User: The face of RsbW, a serine-protein kinase, that this binder must cover poses a mixed problem: greasy patches on its helices lie among charged side chains, most of them acidic. A binder needs oily contacts there without bringing its own negative charge too close to the target's. The sequences are these.
Target: MAENIHTLLSMELPAVLESLPAFSARITGCAKEAGFGERKLGAMELAVEEAIVNIVKYSSSSPDSVITATCGTDGSGAFYITIIDSGPPFDPLERDTPDTRAGIDDRPVGGLGIFFIKEMTDGVTYNREAGKNILTIKMKKQ
Starting binder, 64 residues: MTDEELEEFMELVIRLIEELEREMEDGGISRIEYEVDTRQIRNAFKWLNLMVEELEERRRRRRQ

Predicted structure:
């Protein structure tokens, strides 16, 4: 079911680590203006950074790729962040449990980061549509 | 998440930080990997601070 989301920000930057500060500042800035407190802003920042870092790792062989981020609110005041890339299919939610007993080389990319997103937000979904990975993060105000 | 689950997750985050630090000391990683590891460590500390604040707030509420 599509939600009635009022878009507050839409931005597109290269899929490189240098783009992170702009994504982070702009998205948390929108959430702050929407009335979210510092703990939720911190959680959003961490979730956004984790999602983008994973995309950058996956697109290292395609340096021309871009990441599109949007954010907005629905009628209840919940905040939505959508992060879109055109890389190969990659569902970060398929990583269920971190295994810290494994060595670093055996540890899944973004393992604990995905736990951050799941535990610190009010919802995360993944879709693959029209050749794009679409990750949606939801944060309720209360 | 219960207080106990939160504390267990914080222990896991601490172990992640230690493993990332070891990877960075090993010297066999690329420049991009090093930058990613540095950011992940920084974010892990921010997460730990958020969880400490949450636990302290829960304790304050229970005392009142």
């Amino acid at each position: 079911m599509a939600e009635n989301i009022h878009t507050l920000l839409s931005m597109e930057l290269p899929a490189v680590l240098e783009s992170l500060p702009a994504f982070s500042a702009r998205i948390t800035g929108c959430a702050k203006e929407a009335g979210f407190g510092e703990r939720k802003l911190g959680a959003m920042e961490l979730a956004v950074e984790e999602a983008i870092v994973n995309i950058v790792k996956y697109s290292s062989s395609s340096p021309d790729s871009v990441i599109t981020a949007t954010c907005g609110t629905d009628g209840s005041g919940a905040f939505y962040i959508t992060i879109i890339d055109s890389g190969p299919p990659f569902d970060p939610l398929e990583r269920d449990t971190p295994d810290t007993r494994a060595g670093i080389d055996d540890r899944p990319v973004g393992g604990l980061g995905i736990f951050f997103i799941k535990e610190m937000t009010d919802g995360v979904t993944y879709n693959r549509e029209a050749g794009k990975n679409i990750l949606t993060i939801k944060m309720k105000k209360q | 998440m219960t207080d106990e689950e939160l504390e267990e997750f914080m222990e896991l985050v601490i172990r992640l930080i230690e493993e990332l630090e070891r990877e960075m000391e090993d010297g066999g990683i690329s420049r991009i990997e090093y930058e990613v590891d540095t950011r992940q460590i920084r974010n892990a500390f921010k997460w730990l601070n958020l969880m400490v604040e949450e636990l302290e707030e829960r304790r304050r509420r229970r005392r009142q």

Reply: On the target, L17, L20, L46, V53, L112, F115 and F116 offer grease, E18, E45, E49, E50 and E119 are acidic, and R39 and K57 are basic. The binder is two helices joined by a loop, and the model doesn't place this starting version with confidence. Everything said here about structure and binding is expected from a prediction model, not measured, and may not reflect real binding.

User: Take the first candidate, L16→E + E35→A. Does it still hold onto the target as well as before?

Reply: Yes, just as well by prediction, but no better, so the parent sequence stays. L16 is on helix 1 and E35 on helix 2. One replacement adds a negative charge and the other removes one, but neither version is docked reliably, so no contacts explain the result.

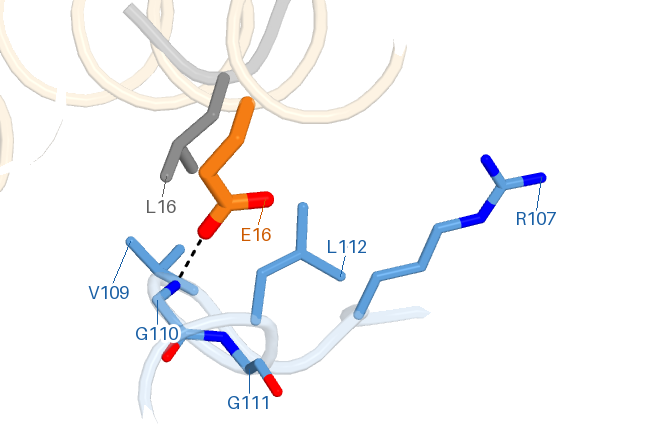
L16→E near target residues R107, V109, G110, G111 and L112, with the old side chain gray, the new one orange and the target blue. Throughout, dashed lines are the polar contacts of just the one model drawn; the discussion ignores those that don't recur across predictions.

User: I would like to ask, if you don't mind, whether L20→G + E57→D is bad news for binding.

Reply: Neither good nor bad, according to the prediction, and the parent sequence is kept. L20→G strips a greasy side chain from helix 1, and glycine also tends to loosen helices. E57→D, late in helix 2, keeps the negative charge on a shorter side chain. The placement remains uncertain, so neither effect can be read at the interface.

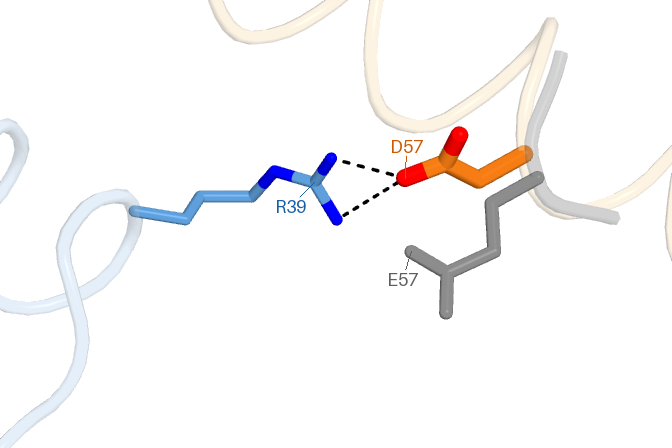
E57→D near target residue R39.

User: Is the binder improved by K46→R + E54→Q?

Reply: It appears not; the predicted binding is unchanged and the parent sequence stands. Both positions are on helix 2. K46→R swaps one positive side chain for another, which may be why little changes there, while E54→Q removes a negative charge. The model still settles on no clear docking.

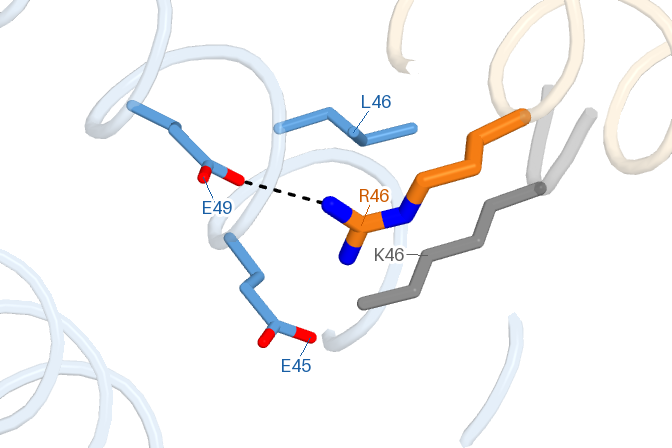
K46→R near target residues E45, L46 and E49.

User: Does the L12→F + E35→L variant hold on as well as before?

Reply: Yes, about equally well in the prediction, so nothing is carried forward. L12→F puts a bulkier aromatic ring on helix 1, and E35→L turns a charged position on helix 2 greasy. More grease alone doesn't give the model a binding position it trusts.

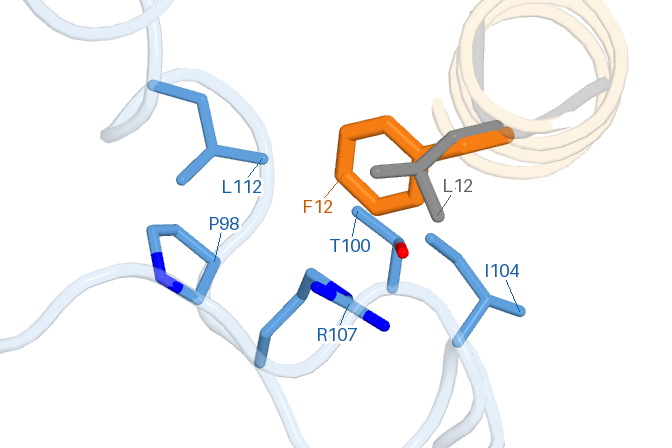
L12→F near target residues P98, T100, I104, R107 and L112.

User: Would E35→K + R39→K + W47→P be bad news?

Reply: Yes, it is predicted to bind worse, and the parent sequence is retained. All three sit on helix 2. E35→K reverses a charge, R39→K preserves one, and W47→P replaces a large aromatic with proline. Proline disrupts helices, so it is a likely culprit, but the three replacements were made together and no dependable contacts separate them.

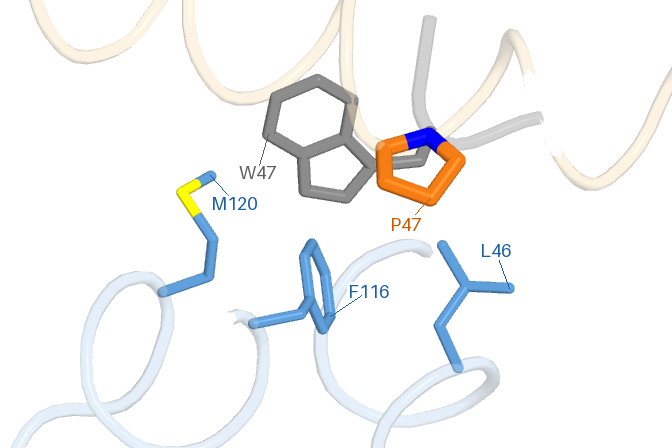
W47→P near target residues L46, F116 and M120.

User: Is the binder improved by L12→F + E23→R?

Reply: It appears not; the model sees no real change, and the parent sequence remains. The phenylalanine returns at position 12, this time with a charge reversal at E23, near the end of helix 1. The complex is still poorly defined, so what either side chain meets can't be said.

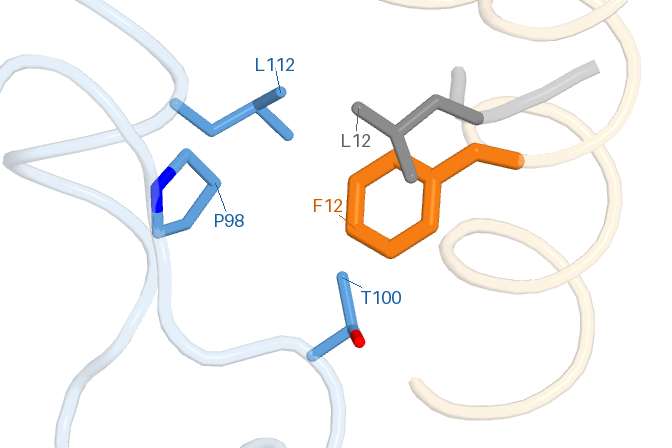
L12→F near target residues P98, T100 and L112.

User: And E23→D + E57→A: does that variant keep its hold?

Reply: Yes, to the same predicted degree, with no reason to replace the parent sequence. E23→D keeps the negative charge on helix 1, whereas E57→A removes one from helix 2. Without a trusted docking, the contacts say nothing about either.

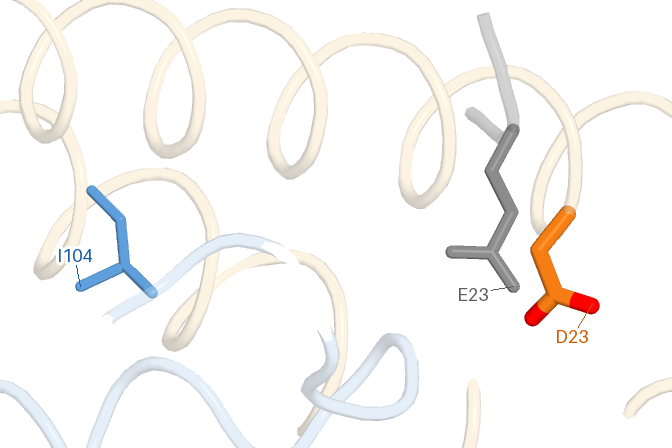
E23→D near target residue I104.

User: Is F9→E + E23→N bad news for the binder?

Reply: Neither good nor bad in the prediction; the parent sequence stays. There is now something to see on helix 1, though. E9 lies close to the target's E119, and two negative charges should repel. N23 makes only slight contact with the target's V109. The parent has no reliable contacts for comparison.

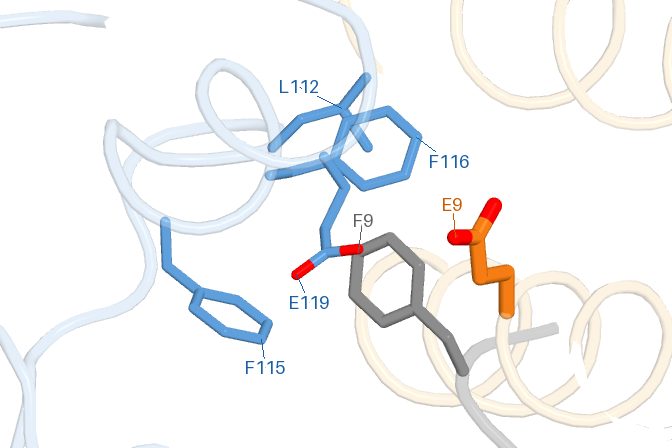
F9→E near target residues L112, F115, F116 and E119.

User: Is the binder improved by M1→E + L16→I + E23→M?

Reply: Apparently not; predicted binding stays level and none of the three is kept. M1→E gives the flexible start of the chain a negative charge, L16→I exchanges one greasy side chain for another of the same size, and E23→M trades charge for grease. No firm interface emerges to show their effects.

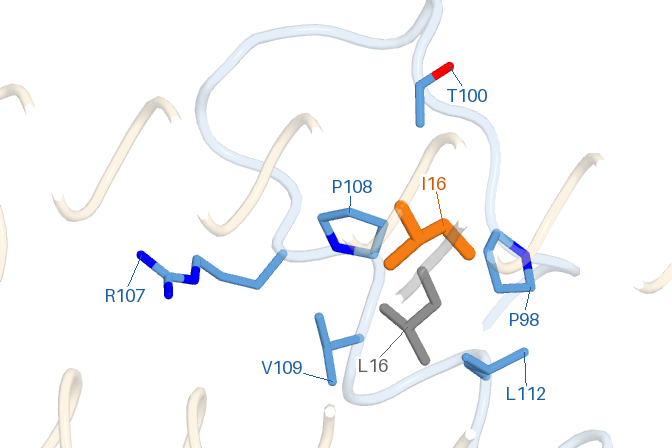
L16→I near target residues P98, T100, R107, P108, V109 and L112.

User: Does L12→M + I32→V hold onto the target as well as before?

Reply: Just as well, the model suggests, and the parent sequence is unchanged. Both replacements keep their positions greasy: L12→M on helix 1 is more flexible, and I32→V at the start of helix 2 is slightly smaller. Such mild changes may simply matter little, but the docking is too uncertain to confirm it.

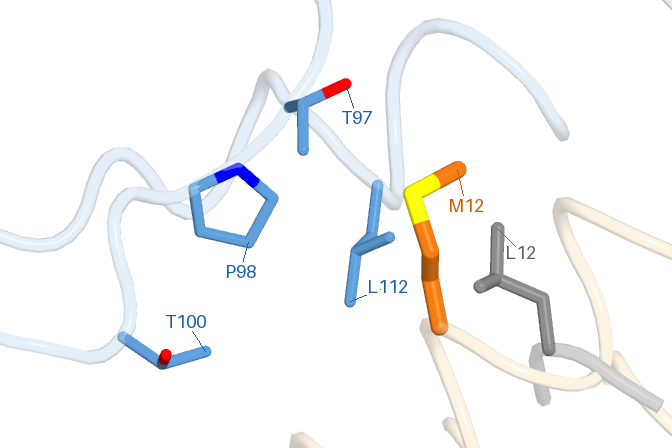
L12→M near target residues T97, P98, T100 and L112.

User: Would V36→T + E57→M be bad news?

Reply: Neither bad nor good by prediction, so the parent sequence continues. On helix 2, V36→T makes a greasy position more polar, while E57→M does the reverse to a charged one. The model still commits to no arrangement on the target.

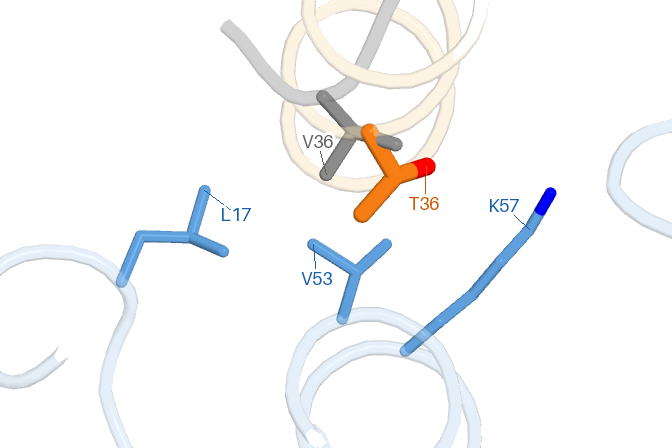
V36→T near target residues L17, V53 and K57.

User: Is the binder improved by V36→I + R39→Q?

Reply: It appears so, and by a large margin in the prediction; both replacements enter the parent sequence. I36 now rests against the target's K57, and Q39 lies against L17, L20 and V53. Losing the positive charge at 39 probably suits that mostly greasy pocket, though the two replacements can't be credited separately.

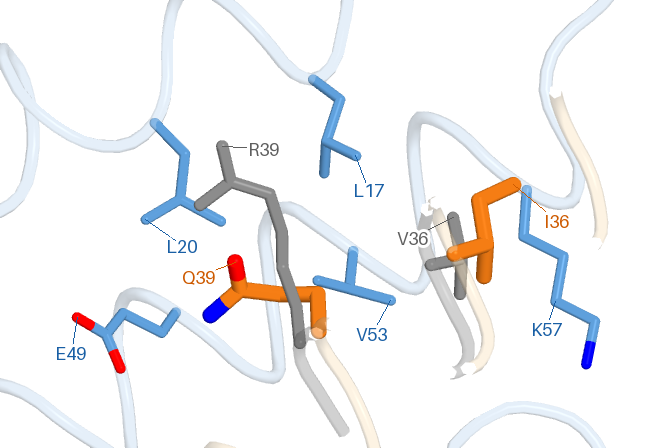
V36→I and R39→Q near target residues L17, L20, E49, V53 and K57.

User: From that new parent, does L20→E + E57→A hold on as well?

Reply: Yes, equally well by prediction, but without a gain, so neither is kept. L20 and E57 had no steady contact. E20 now hydrogen-bonds to the backbone of the target's V109, and A57 just grazes R39. Elsewhere D37 pairs with K57, and E8 and L12 reach T100, but N43 loses its hydrogen bond to E50. These gains and losses may offset each other.

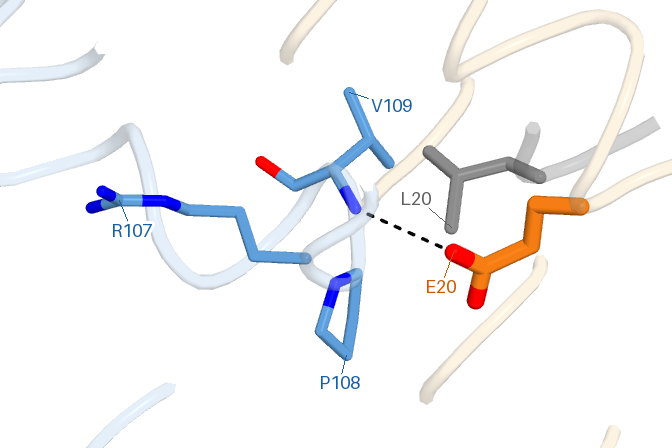
L20→E near target residues R107, P108 and V109.

User: Is R15→Q + D37→E + N43→H bad news?

Reply: Yes, binding is predicted to weaken, and the parent sequence is kept. Position 15 touches nothing steadily before or after. H43 keeps N43's contacts with L46 and E50 and adds E49. D37, however, had a salt bridge with the target's R107, and E37 has none. That loss may contribute, even though the negative charge remains.

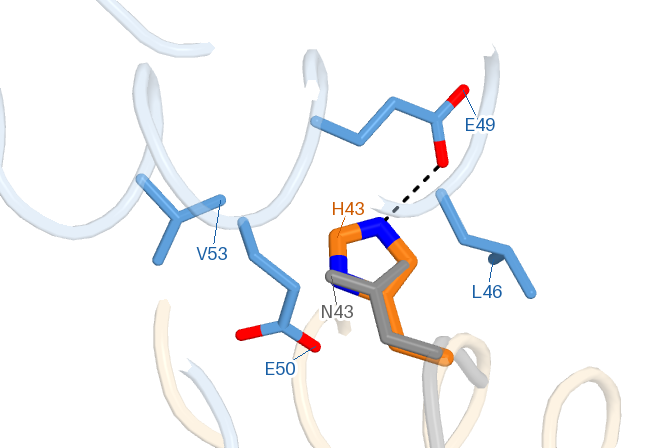
N43→H near target residues L46, E49, E50 and V53.

User: Is the binder improved by E23→Q + D37→Q + Q40→F?

Reply: It appears not; predicted binding worsens and the parent sequence holds. E23 and D37 both paired with R107. Q23 instead hydrogen-bonds to the backbone of I104, and Q37 only brushes P108. F40 exchanges V53 for L46 and E49, and the whole binder shifts. Losing two opposite-charge pairs may hurt, but the shift blurs the cause.

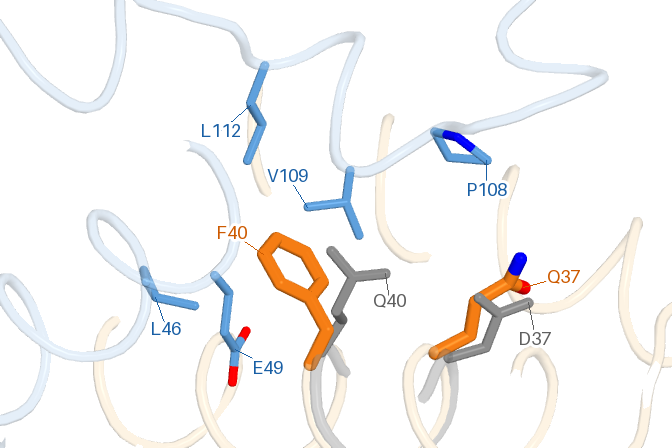
Q40→F and D37→Q near target residues L46, E49, P108, V109 and L112, with the old binder laid onto the new pose.

User: Does L20→A + D37→N + Q39→M hold on as well as before?

Reply: No, less well by prediction, so all three are dropped. A20 gains a faint touch on V109. N37 loses the salt bridge with R107, as expected when the charge goes. M39 still meets L17 and L20 but no longer V53. K46 also loses its salt bridge with E49, so the blame can't be pinned on one replacement.

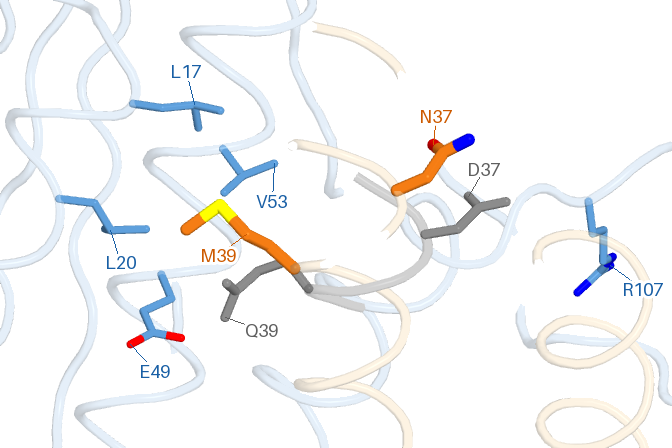
Q39→M and D37→N near target residues L17, L20, E49, V53 and R107.

User: Is V13→T + N43→M bad news?

Reply: No, it's good news: binding is predicted to improve, and both replacements are carried forward. T13 keeps V13's contact with the target's F116. N43 touched L46 and hydrogen-bonded to E50; M43 gives up that bond but lies against L46, E49, E50 and V53. Its longer, greasier side chain plausibly suits L46 and V53. W47 also gains a hydrogen bond to E50.

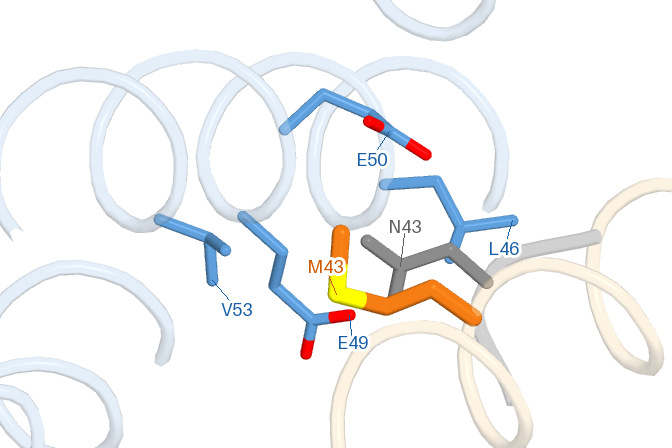
N43→M near target residues L46, E49, E50 and V53.

User: Is the binder improved by I32→F + W47→R?

Reply: It appears so, in the prediction, and both join the parent sequence. I32 had no steady contact; F32 reaches the target's V56. W47 lay against L46, E50, F116 and M120. R47 keeps L46 and F116, loses M120, and forms a salt bridge with E50, where its positive charge is a natural match. The two effects aren't separated.

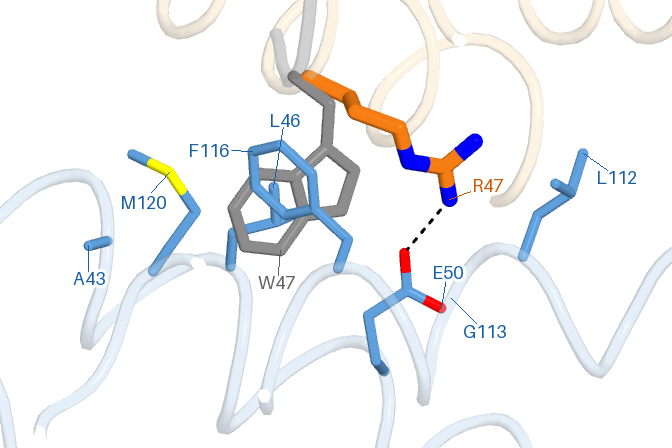
W47→R near target residues A43, L46, E50, L112, G113, F116 and M120.

User: And L16→Q + E19→I + E57→D: does this variant hold on as well?

Reply: Yes, and even better by prediction, so all three are kept. Q16 retains V109 and adds L112. I19, like E19, meets nothing steadily. D57 forms a salt bridge with the target's R39, and E53 gains one too. Opposite charges explain the attraction, but not why aspartate succeeds where the equally charged glutamate had no steady contact.

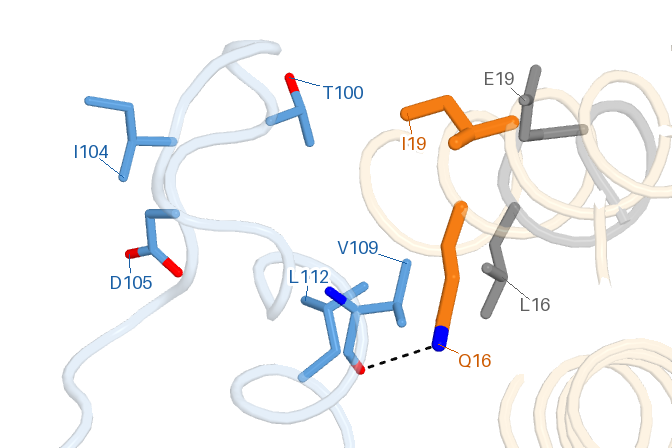
L16→Q and E19→I near target residues T100, I104, D105, V109 and L112.

User: Which sequence is the overall best, then?

Reply: This last one, predicted to bind far better than the starting binder, with a confidently placed interface.
Best binder: MTDEELEEFMELTIRQIEILEREMEDGGISRFEYEIDTQQIRMAFKRLNLMVEELEDRRRRRRQ

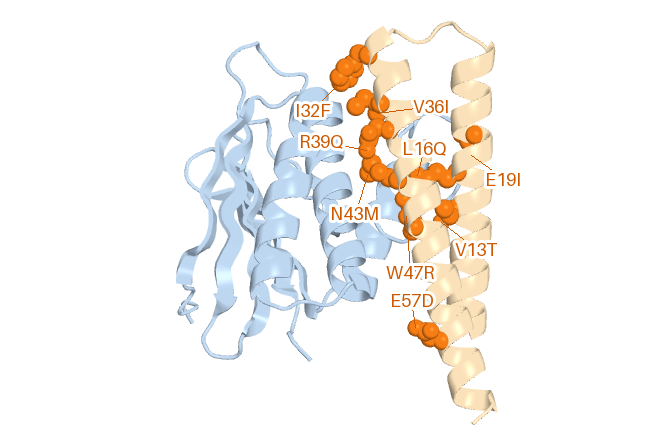
The whole complex, with the target pale blue, the binder pale orange and the side chains that differ from the start shown as orange spheres.

User: What does this target want from a binder?

Reply: The predictions favor three kinds of side chain, each in its place. Greasy ones serve the oily patches: F9 and L12 on helix 1 meet L112, with F9 also reaching F115 and F116, while on helix 2 F32 meets V56, I36 meets L17, M43 meets L46 and V53, and L50 meets F116. Uncharged Q39 fits beside L17 and L20.

Positive charge belongs at 46 and 47, facing the target's E45, E49 and E50. Negative charge belongs at 53, 54 and 57, around R39.

Some cautions are weaker, because replacements came in groups. Proline at 47 is best avoided within the helix. Each change at D37 accompanies a predicted loss, yet D37 makes no listed contact in the best complex, so its role is unsettled. Acid at position 9 would sit near E119 and brings no gain. E35 still lies close to the target's E18, an unfavorable pairing of like charges; neutral replacements there made no difference earlier, but they are untested in the best sequence.